Interviewer: The target is a YwqK family antitoxin from Moritella viscosa, possibly just one domain of it, and the starting design is a 75-residue minibinder.

Target: MNNCFILLALLLFSCANQPLSSLSIKEIPAENVTEDKGLIFEKGSQIPFTGSLIKYHSNGNLRFKVAFIDGKQNGPYLRYYDTGTLKLKTNYKNGKEDGLHQFYRRGKLWHQKYFKNGKLHGVTNKYWPNGQLRESTCYIKGKMHDISGCNNL

Starting design: MIEELLERLSEKFNINYEEISILFTELEYTYAQGKLNKESGLKIAKDIYKELDDEEMKAKYKEEFFKIIEDFLDN

Predicted structure:
């Protein structure tokens, strides 16, 4: 038997020299999870999931990647068109959208907004297909305000 | 109006309303330029349909999706 625990002091050098990729964040298929009490688990595990859930388009290109810490969404959520280009980038903190939210079509930004603790908080911009600003709206704690209301955010 | 179309598509096909409204911005733009007709509208609808990634919905409801949009364009 390989006694990695007892001989770990001598063999830790070999284990510690593993490629950084072997120690990277765990990625599992999105269908391989269960949900219990609002937490996500890998099927067959009772430890809340930490890592990323992934799913592919039928053509094999990445469809989405969503990060979790201790069974809750935390970090980036990325969605892609079947062409491989970015569709949506948003961010989560402790299960709630928090930070920048960007929607793209054909490589161009179409919609940008900011979230704080699951609520719109900051300037929301929408664009026309020609790239001109279509609409700019201020939100504070999920409520619409005059655009000047966001000057000090 | 376009809002009623978007609400109908969102509810019928279980598409997030913000997502469907973003996808239809090109149709609103074409309308604002005075260039929207049945031909241009259906071309835009085909592009939107390609960008939907719910393959089960697309396989089951393709004809109904385009029928709803075509009826709107025939307005």
């Amino acid at each position: 038997m390989n006694n990695c625990f007892i001989l770990l002091a001598l063999l830790l050098f070999s284990c510690a020299n593993q490629p950084l990729s072997s120690l990277s964040i765990k990625e599992i298929p999105a269908e391989n999870v269960t949900e219990d009490k609002g937490l996500i688990f890998e099927k067959g595990s009772q430890i809340p999931f930490t890592g990323s859930l992934i799913k592919y388009h039928s053509n094999g290109n990445l469809r989405f990647k969503v990060a979790f810490i201790d069974g809750k969404q935390n970090g980036p959520y990325l969605r892609y068109y079947d062409t491989g280009t970015l569709k949506l980038k948003t961010n989560y903190k402790n299960g709630k959208e928090d930070g920048l939210h960007q929607f793209y079509r054909r490589g161009k930004l179409w919609h940008q907004k900011y979230f704080k603790n699951g609520k719109l908080h900051g300037v929301t911009n929408k664009y026309w297909p020609n790239g001109q600003l279509r609409e700019s709206t201020c939100y504070i704690k999920g409520k619409m305000h005059d655009i000047s209301g966001c000057n000090n955010l | 109006m376009i809002e009623e179309l978007l609400e109908r598509l969102s509810e019928k096909f279980n598409i997030n309303y913000e997502e469907i409204s973003i996808l239809f911005t090109e149709l609103e733009y074409t309308y604002a330029q005075g260039k929207l007709n049945k031909e241009s509208g259906l071309k835009i609808a085909k592009d939107i349909y390609k960008e939907l990634d719910d393959e089960e919905m697309k396989a089951k409801y393709k004809e109904e999706f385009f029928k709803i949009i075509e009826d709107f364009l025939d307005n």

How does the binder sit?

Designer: The structures and binding effects we discuss are all computed predictions, not laboratory measurements. The binder's second helix lies across target strands rich in basic and aromatic side chains. Its Ile22, Thr25 and Tyr29 cover a patch that includes the target's Phe103, Trp110 and Trp128. Around them, binder glutamates 18, 19, 26 and 28 pair with target lysines and arginines, as do Asp47 and Glu51 on the third helix and Asp53 just beyond it.

Interviewer: What does p.Ser21Glu do in the second helix?

Designer: It brings a large predicted gain. Ser21 has no stable contact, whereas glutamate reaches far enough to lie against the target's His111 and form a salt bridge with its Lys126. That extra reach and complementary charge probably explain the gain, though neighbouring contacts also shift. This becomes the best design so far, the base for further mutants until one improves on it.

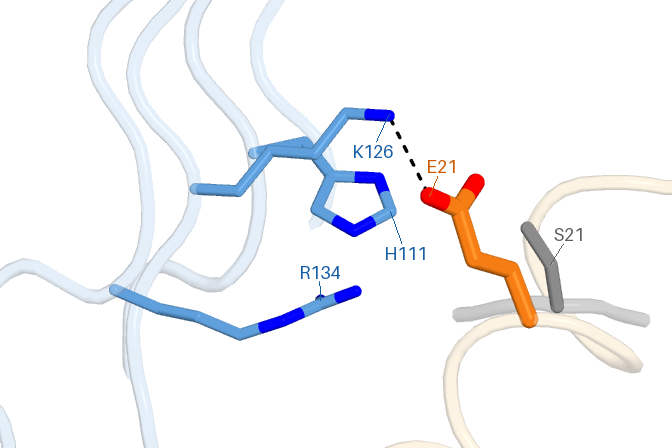
The p.Ser21Glu site with target His111, Lys126 and Arg134; in close-ups the old side chain is gray, the new one orange and target residues blue. Each close-up shows one of several predicted models, with close polar atoms joined by dashes; the text goes by what most predictions agree on, which may be fewer bonds.

Interviewer: And p.Arg8Glu, in the first helix?

Designer: Predicted binding is essentially unchanged. Neither side chain holds a contact with the target, so the charge reversal seems too remote to matter. Arg8 stays.

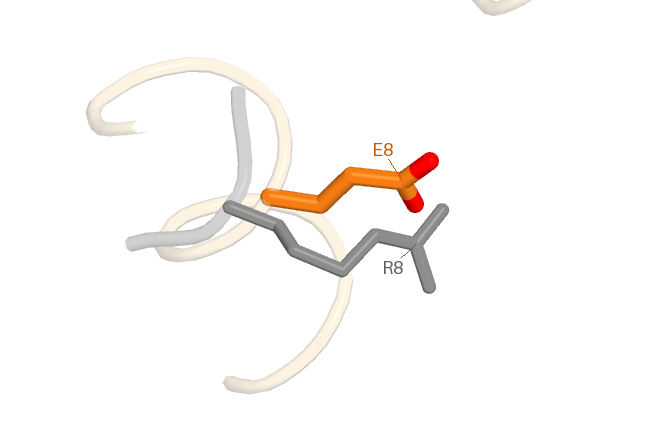
The p.Arg8Glu site, with no target residue near enough to draw.

Interviewer: How about p.Ser40Ile, in the third helix?

Designer: That mutant is predicted to bind worse. Neither serine nor isoleucine engages the target here. Contacts shift elsewhere, with the binder's Ile48 leaving target Arg105, for example, but they offer no clear explanation.

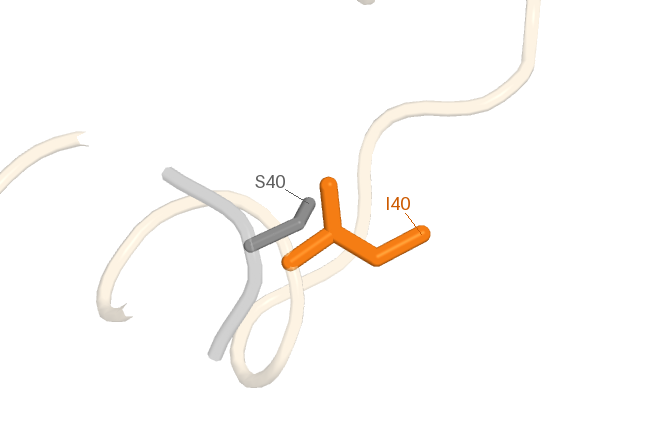
The p.Ser40Ile site, with no target residue close enough to show.

Interviewer: What happens with p.Glu28Arg?

Designer: A large predicted loss. Glu28 rests against the target's Trp128, close to Arg134, its salt-bridge partner in the starting design. With arginine, the complex cannot be placed confidently. Repulsion between the two arginines is a plausible cause.

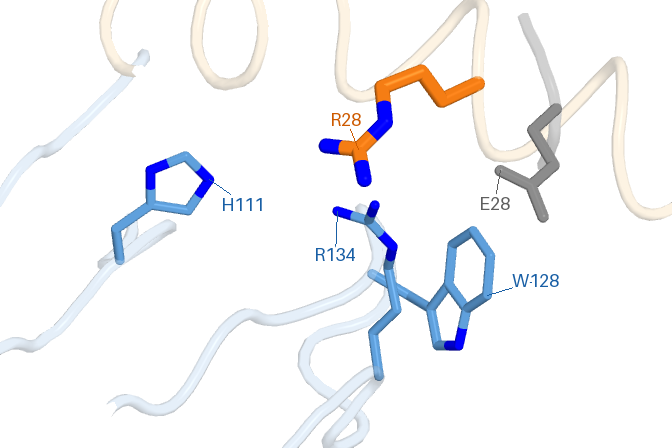
The p.Glu28Arg mutant laid onto the earlier pose, with target His111, Trp128 and Arg134.

Interviewer: What about p.Ile22Gly, midway along the second helix?

Designer: It is predicted to bind worse. Ile22 nestles against the target's Phe103 and Trp110, while glycine only grazes Trp110 and Arg105. Removing the side chain presumably leaves that aromatic surface poorly covered, even though the binder's Glu18 and Glu21 now touch Trp110.

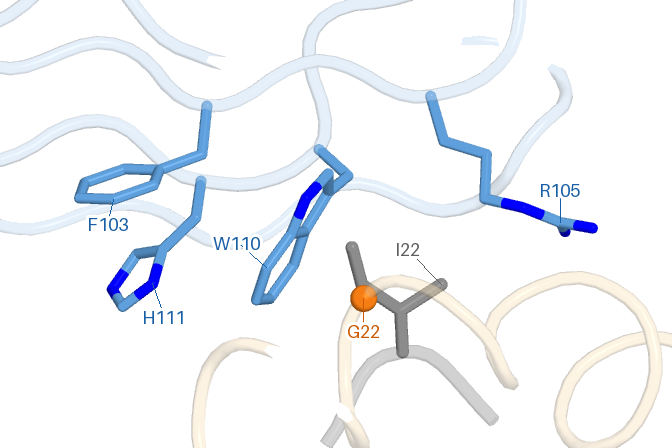
The p.Ile22Gly site beside target Phe103, Arg105, Trp110 and His111.

Interviewer: How does p.Glu19Trp fare?

Designer: The result is a predicted loss. Glu19 forms salt bridges with the target's Arg79 and Lys87 and touches its Phe103. Tryptophan lies against Lys87, Phe103 and Arg105 but gives up the charge pairing. Its bulky, rigid ring may fit too awkwardly to compensate.

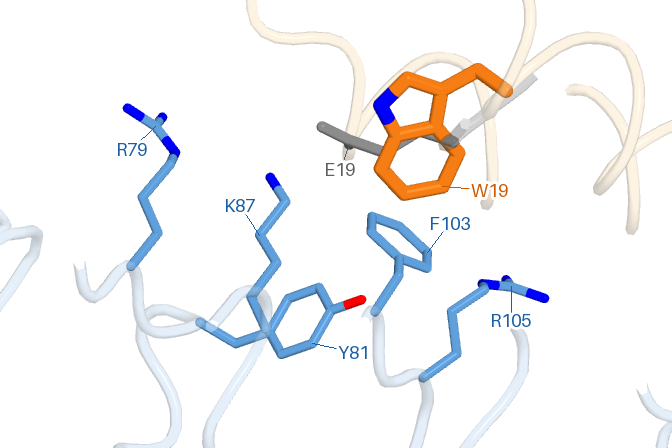
The p.Glu19Trp site with target Arg79, Tyr81, Lys87, Phe103 and Arg105.

Interviewer: And p.Glu19Asp at the same position?

Designer: This one is predicted to bind much worse, and no reliable arrangement of the complex emerges. Aspartate keeps the charge but is one carbon shorter. It may fall short of the target's Arg79 and Lys87 while putting a carboxylate beside Phe103, where glutamate offers a nonpolar stem.

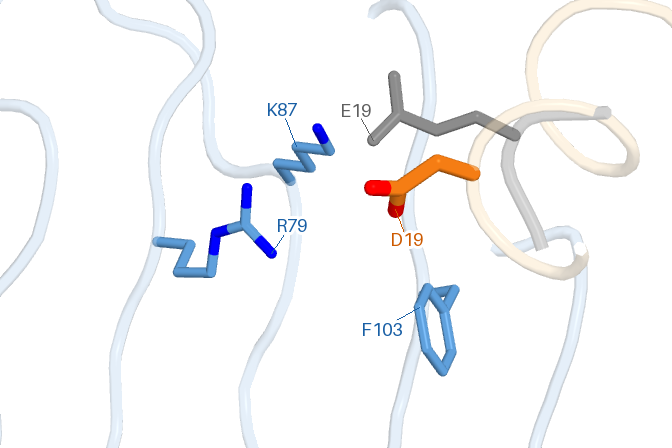
The p.Glu19Asp site with target Arg79, Lys87 and Phe103.

Interviewer: What comes of p.Ile22Ala?

Designer: The predicted loss is large. Alanine still touches the target's Phe103 and Trp110, and its backbone hydrogen-bonds to Arg105, but binder residues 18 and 21 lose their packing against target His111. A methyl group probably fills too little of isoleucine's space. The contacts don't explain why it fares worse than glycine.

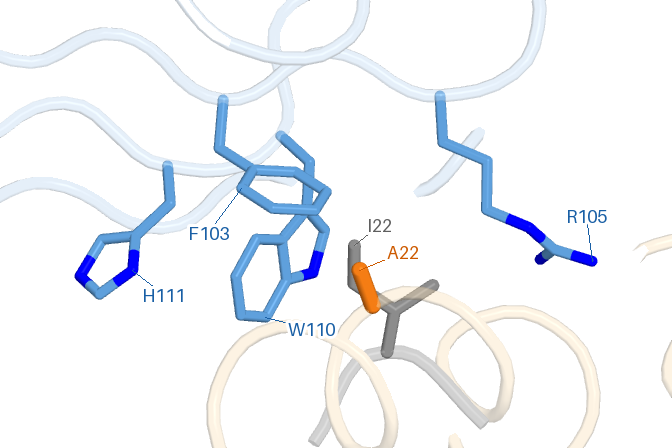
The p.Ile22Ala site among target Phe103, Arg105, Trp110 and His111.

Interviewer: What does p.Glu19Leu do?

Designer: It is predicted to bind better. Leucine gives up the salt bridges but packs against the target's Lys87 and Phe103. Elsewhere, binder Ile22 regains contact with target His111, and Glu28 pairs with target Arg134 again. Given tryptophan and aspartate, I infer that this spot favors a medium-sized nonpolar side chain over either charge or bulk. Leu19 joins Glu21 in the best design so far.

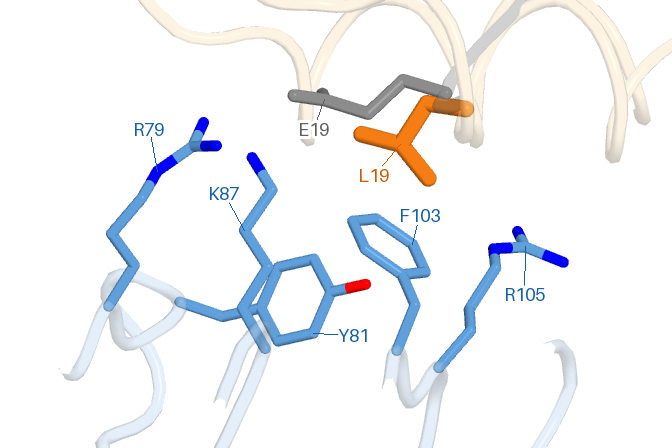
The p.Glu19Leu site with target Arg79, Tyr81, Lys87, Phe103 and Arg105.

Interviewer: And next door, p.Glu18Ile?

Designer: There the outcome is a predicted loss. Glu18 hydrogen-bonds to the target's His101 and His111, pairs with Lys113 and packs against Phe103 and His111. Isoleucine keeps only the Phe103 contact. It cannot hydrogen-bond through its side chain, which likely makes it a poor partner for the histidines.

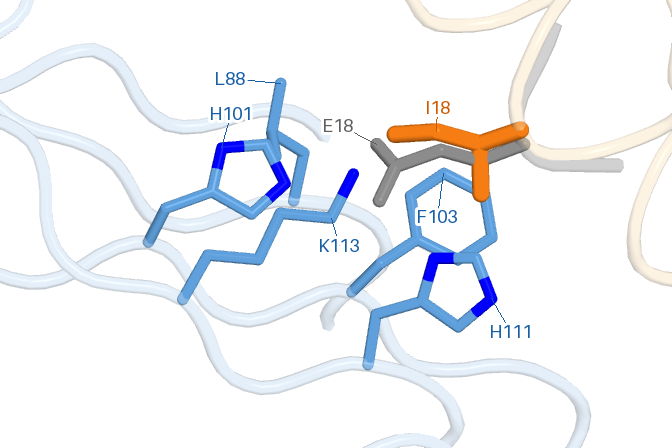
The p.Glu18Ile site with target Leu88, His101, Phe103, His111 and Lys113.

Interviewer: Over on the third helix, what about p.Ile48Gln?

Designer: Binding is predicted to be far worse. Ile48 leans on the target's Arg105, and with glutamine the binder's position becomes uncertain. Arginine has a hydrocarbon stem that suits a nonpolar neighbour. Isoleucine may also help hold the binder's helices together, so the cause could be partly internal.

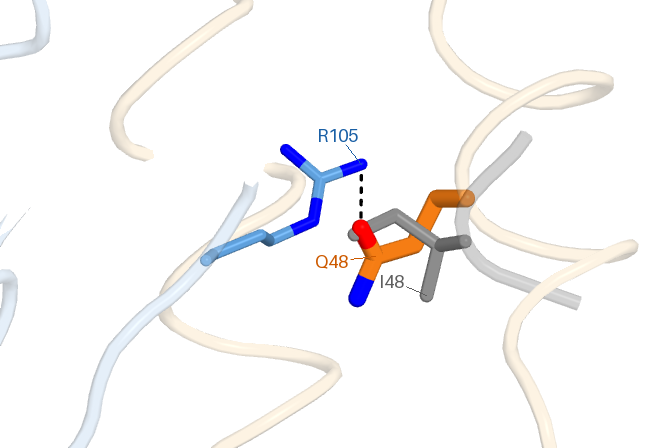
The p.Ile48Gln site next to target Arg105.

Interviewer: How does p.Asn16Asp turn out, in the loop before the second helix?

Designer: It yields a predicted gain. Asn16 merely brushes the target's Lys87, while aspartate, similar in size but charged, forms salt bridges with both Arg79 and Lys87. These are the partners that binder position 19 gave up, so the design appears to recover that pairing while keeping leucine's packing. The backbone of binder Ile15 also gains a hydrogen bond to Arg79. The best design so far now carries p.Asn16Asp/p.Glu19Leu/p.Ser21Glu.

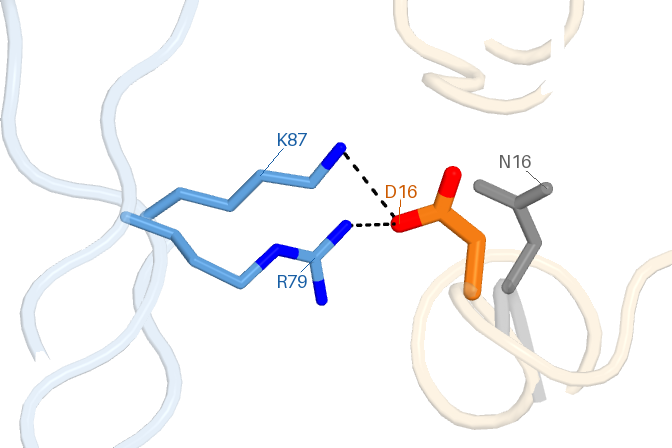
The p.Asn16Asp site with target Arg79 and Lys87.

Interviewer: What is the effect of p.Glu18Asp?

Designer: The mutant is predicted to bind worse. Aspartate keeps all of glutamate's partners, but the binder's Leu19 loses target Tyr81 and Lys87, and Ile15 loses its hydrogen bond to target Arg79. Perhaps the shorter side chain reaches the histidines only by pulling its neighbours out of place.

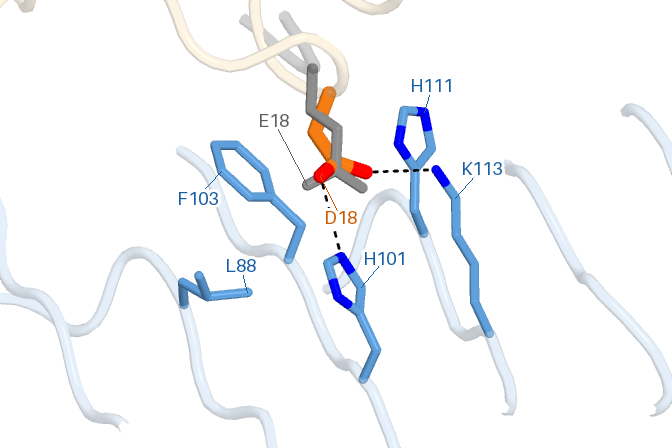
The p.Glu18Asp site with target Leu88, His101, Phe103, His111 and Lys113.

Interviewer: Back in the loop, what about p.Ile15Phe?

Designer: It makes no appreciable difference to predicted binding. The backbone hydrogen bond to the target's Arg79 persists and the ring adds packing against that arginine, while binder Leu19 slips off target Tyr81. The two may cancel. Ile15 stays.

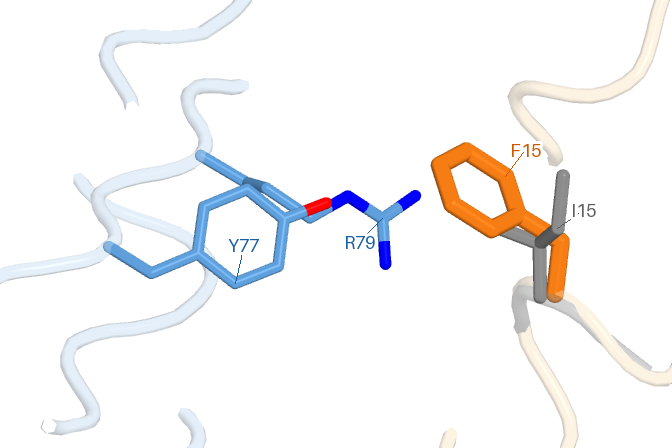
The p.Ile15Phe site with target Tyr77 and Arg79.

Interviewer: And p.Ile15Asp?

Designer: Predicted binding again holds level, so it isn't kept. Aspartate retains the backbone bond to target Arg79 without adding a salt bridge. This position seems to work through its main chain, which would explain why such different side chains are tolerated.

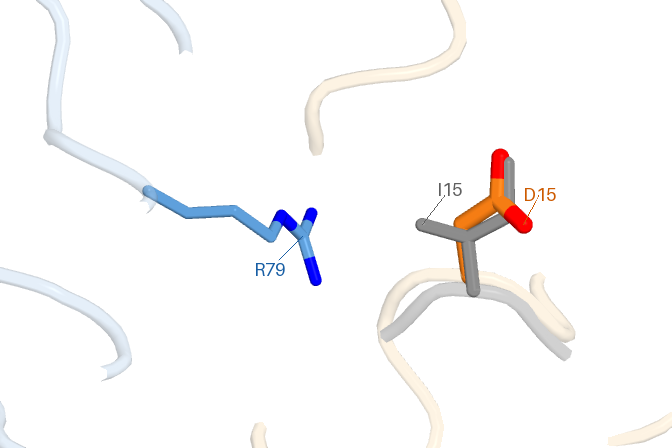
The p.Ile15Asp site beside target Arg79.

Interviewer: What does p.Ile22Phe give?

Designer: A large predicted loss. By now Ile22 touches the target's Phe103, Arg105, Trp110 and His111, and phenylalanine keeps only Arg105 and Trp110. Binder Glu18 also loses its hydrogen bond to His111. Together with glycine and alanine, this suggests a close-fitting site that small residues underfill and a broad ring cannot settle into.

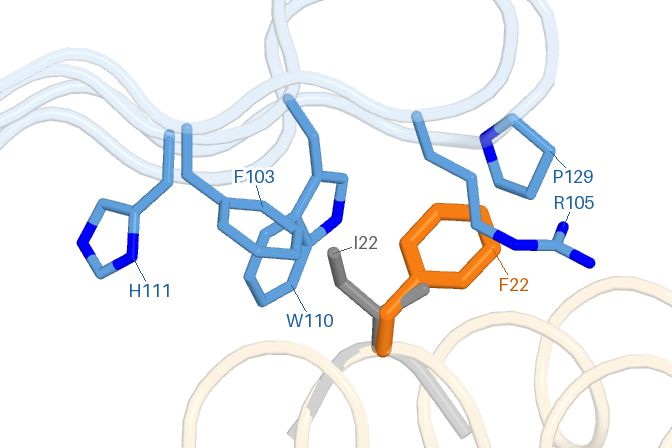
The p.Ile22Phe site with target Phe103, Arg105, Trp110, His111 and Pro129.

Interviewer: How about p.Glu51Trp, on the third helix?

Designer: It is predicted to bind much worse. Glu51 packs against the target's Tyr81 and Arg105, forms a salt bridge with Arg105 and makes a backbone hydrogen bond to Lys87. The mutant docks differently, with tryptophan against target Trp128 and Pro129. Losing the charge and adding bulk probably undermines the original pose.

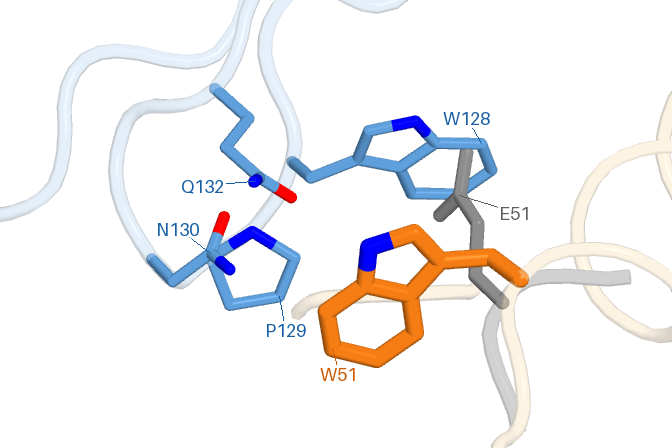
The p.Glu51Trp site, with the old binder laid onto the new pose, near target Trp128, Pro129, Asn130 and Gln132.

Interviewer: What happens with p.Glu18Gln?

Designer: Predicted binding stays about the same, and Glu18 remains. Glutamine loses the salt bridge to the target's Lys113 and the hydrogen bond to His111, but still bonds to His101 and packs against Phe103 and His111. Since isoleucine and aspartate both bring predicted losses, length and a polar tip seem to matter more here than charge.

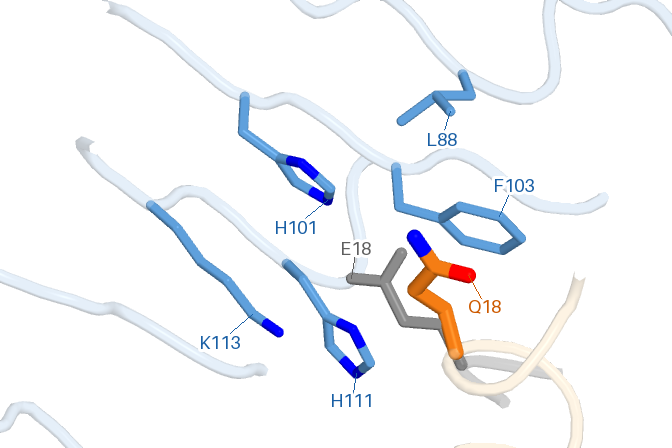
The p.Glu18Gln site with target Leu88, His101, Phe103, His111 and Lys113.

Interviewer: And p.Asp16Trp?

Designer: That causes a large predicted loss. The salt bridges to the target's Arg79 and Lys87 vanish, and tryptophan finds no lasting contact. The binder's Ile15, Glu18 and Leu19 lose contacts too, so a bulky neutral residue appears to unsettle this whole end of the interface.

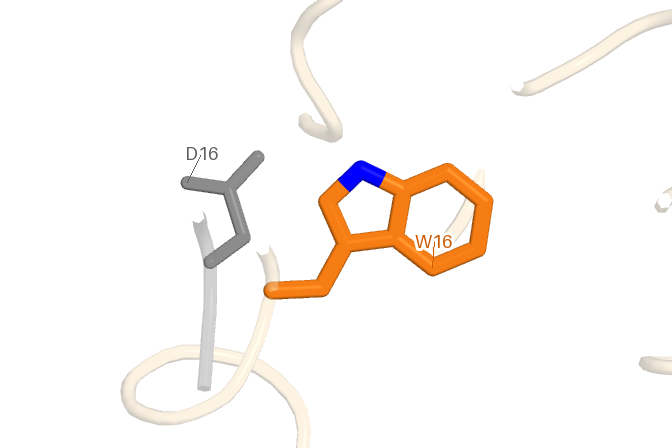
The p.Asp16Trp site, with the old binder laid onto the new pose and no target residue near enough to draw.

Interviewer: Which design comes out best overall?

Designer: The one carrying p.Asn16Asp/p.Glu19Leu/p.Ser21Glu. It is predicted to bind far better than the starting design, and its interface is modelled with confidence.

Final design: MIEELLERLSEKFNIDYELIEILFTELEYTYAQGKLNKESGLKIAKDIYKELDDEEMKAKYKEEFFKIIEDFLDN

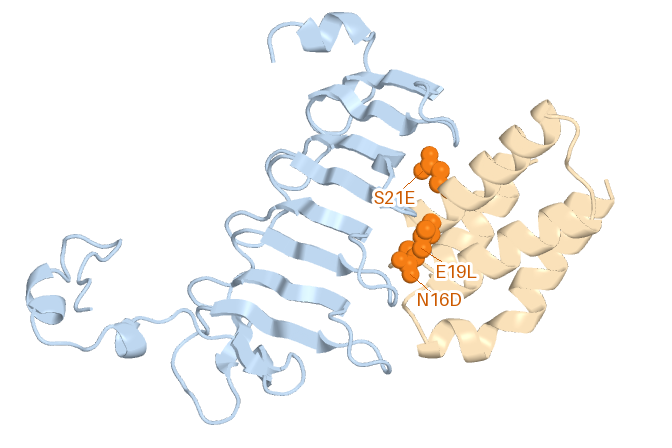
The final complex, with the target pale blue, the binder pale orange and the side chains that differ from the start as orange spheres.

Interviewer: So what does this target want from a binder?

Designer: The predictions favor well-fitted nonpolar side chains surrounded by acidic ones. At the centre, the binder does best with isoleucine at 22, against target Phe103 and Trp110, leucine at 19, against Phe103 and Lys87, and isoleucine at 48, against Arg105. Position 18 needs a long polar side chain, glutamate or glutamine, for the target's histidines.

Around them, the predictions favor binder Asp16 for target Arg79 and Lys87, Glu21 for Lys126, Glu28 for Arg134 and Glu51 for Arg105. The binder's Thr25, Glu26, Tyr29, Asp47 and Asp53 also make contacts, though no mutant tests them, and position 15 tolerates varied side chains.

They argue against shrinking or enlarging Ile22, shortening the side chain at 18 or 19 to aspartate, putting isoleucine at 18, glutamine at 48 or arginine at 28, and placing tryptophan at 16, 19 or 51. Even on this basic surface, negative charge is predicted to help only where the side chain has the right reach and position.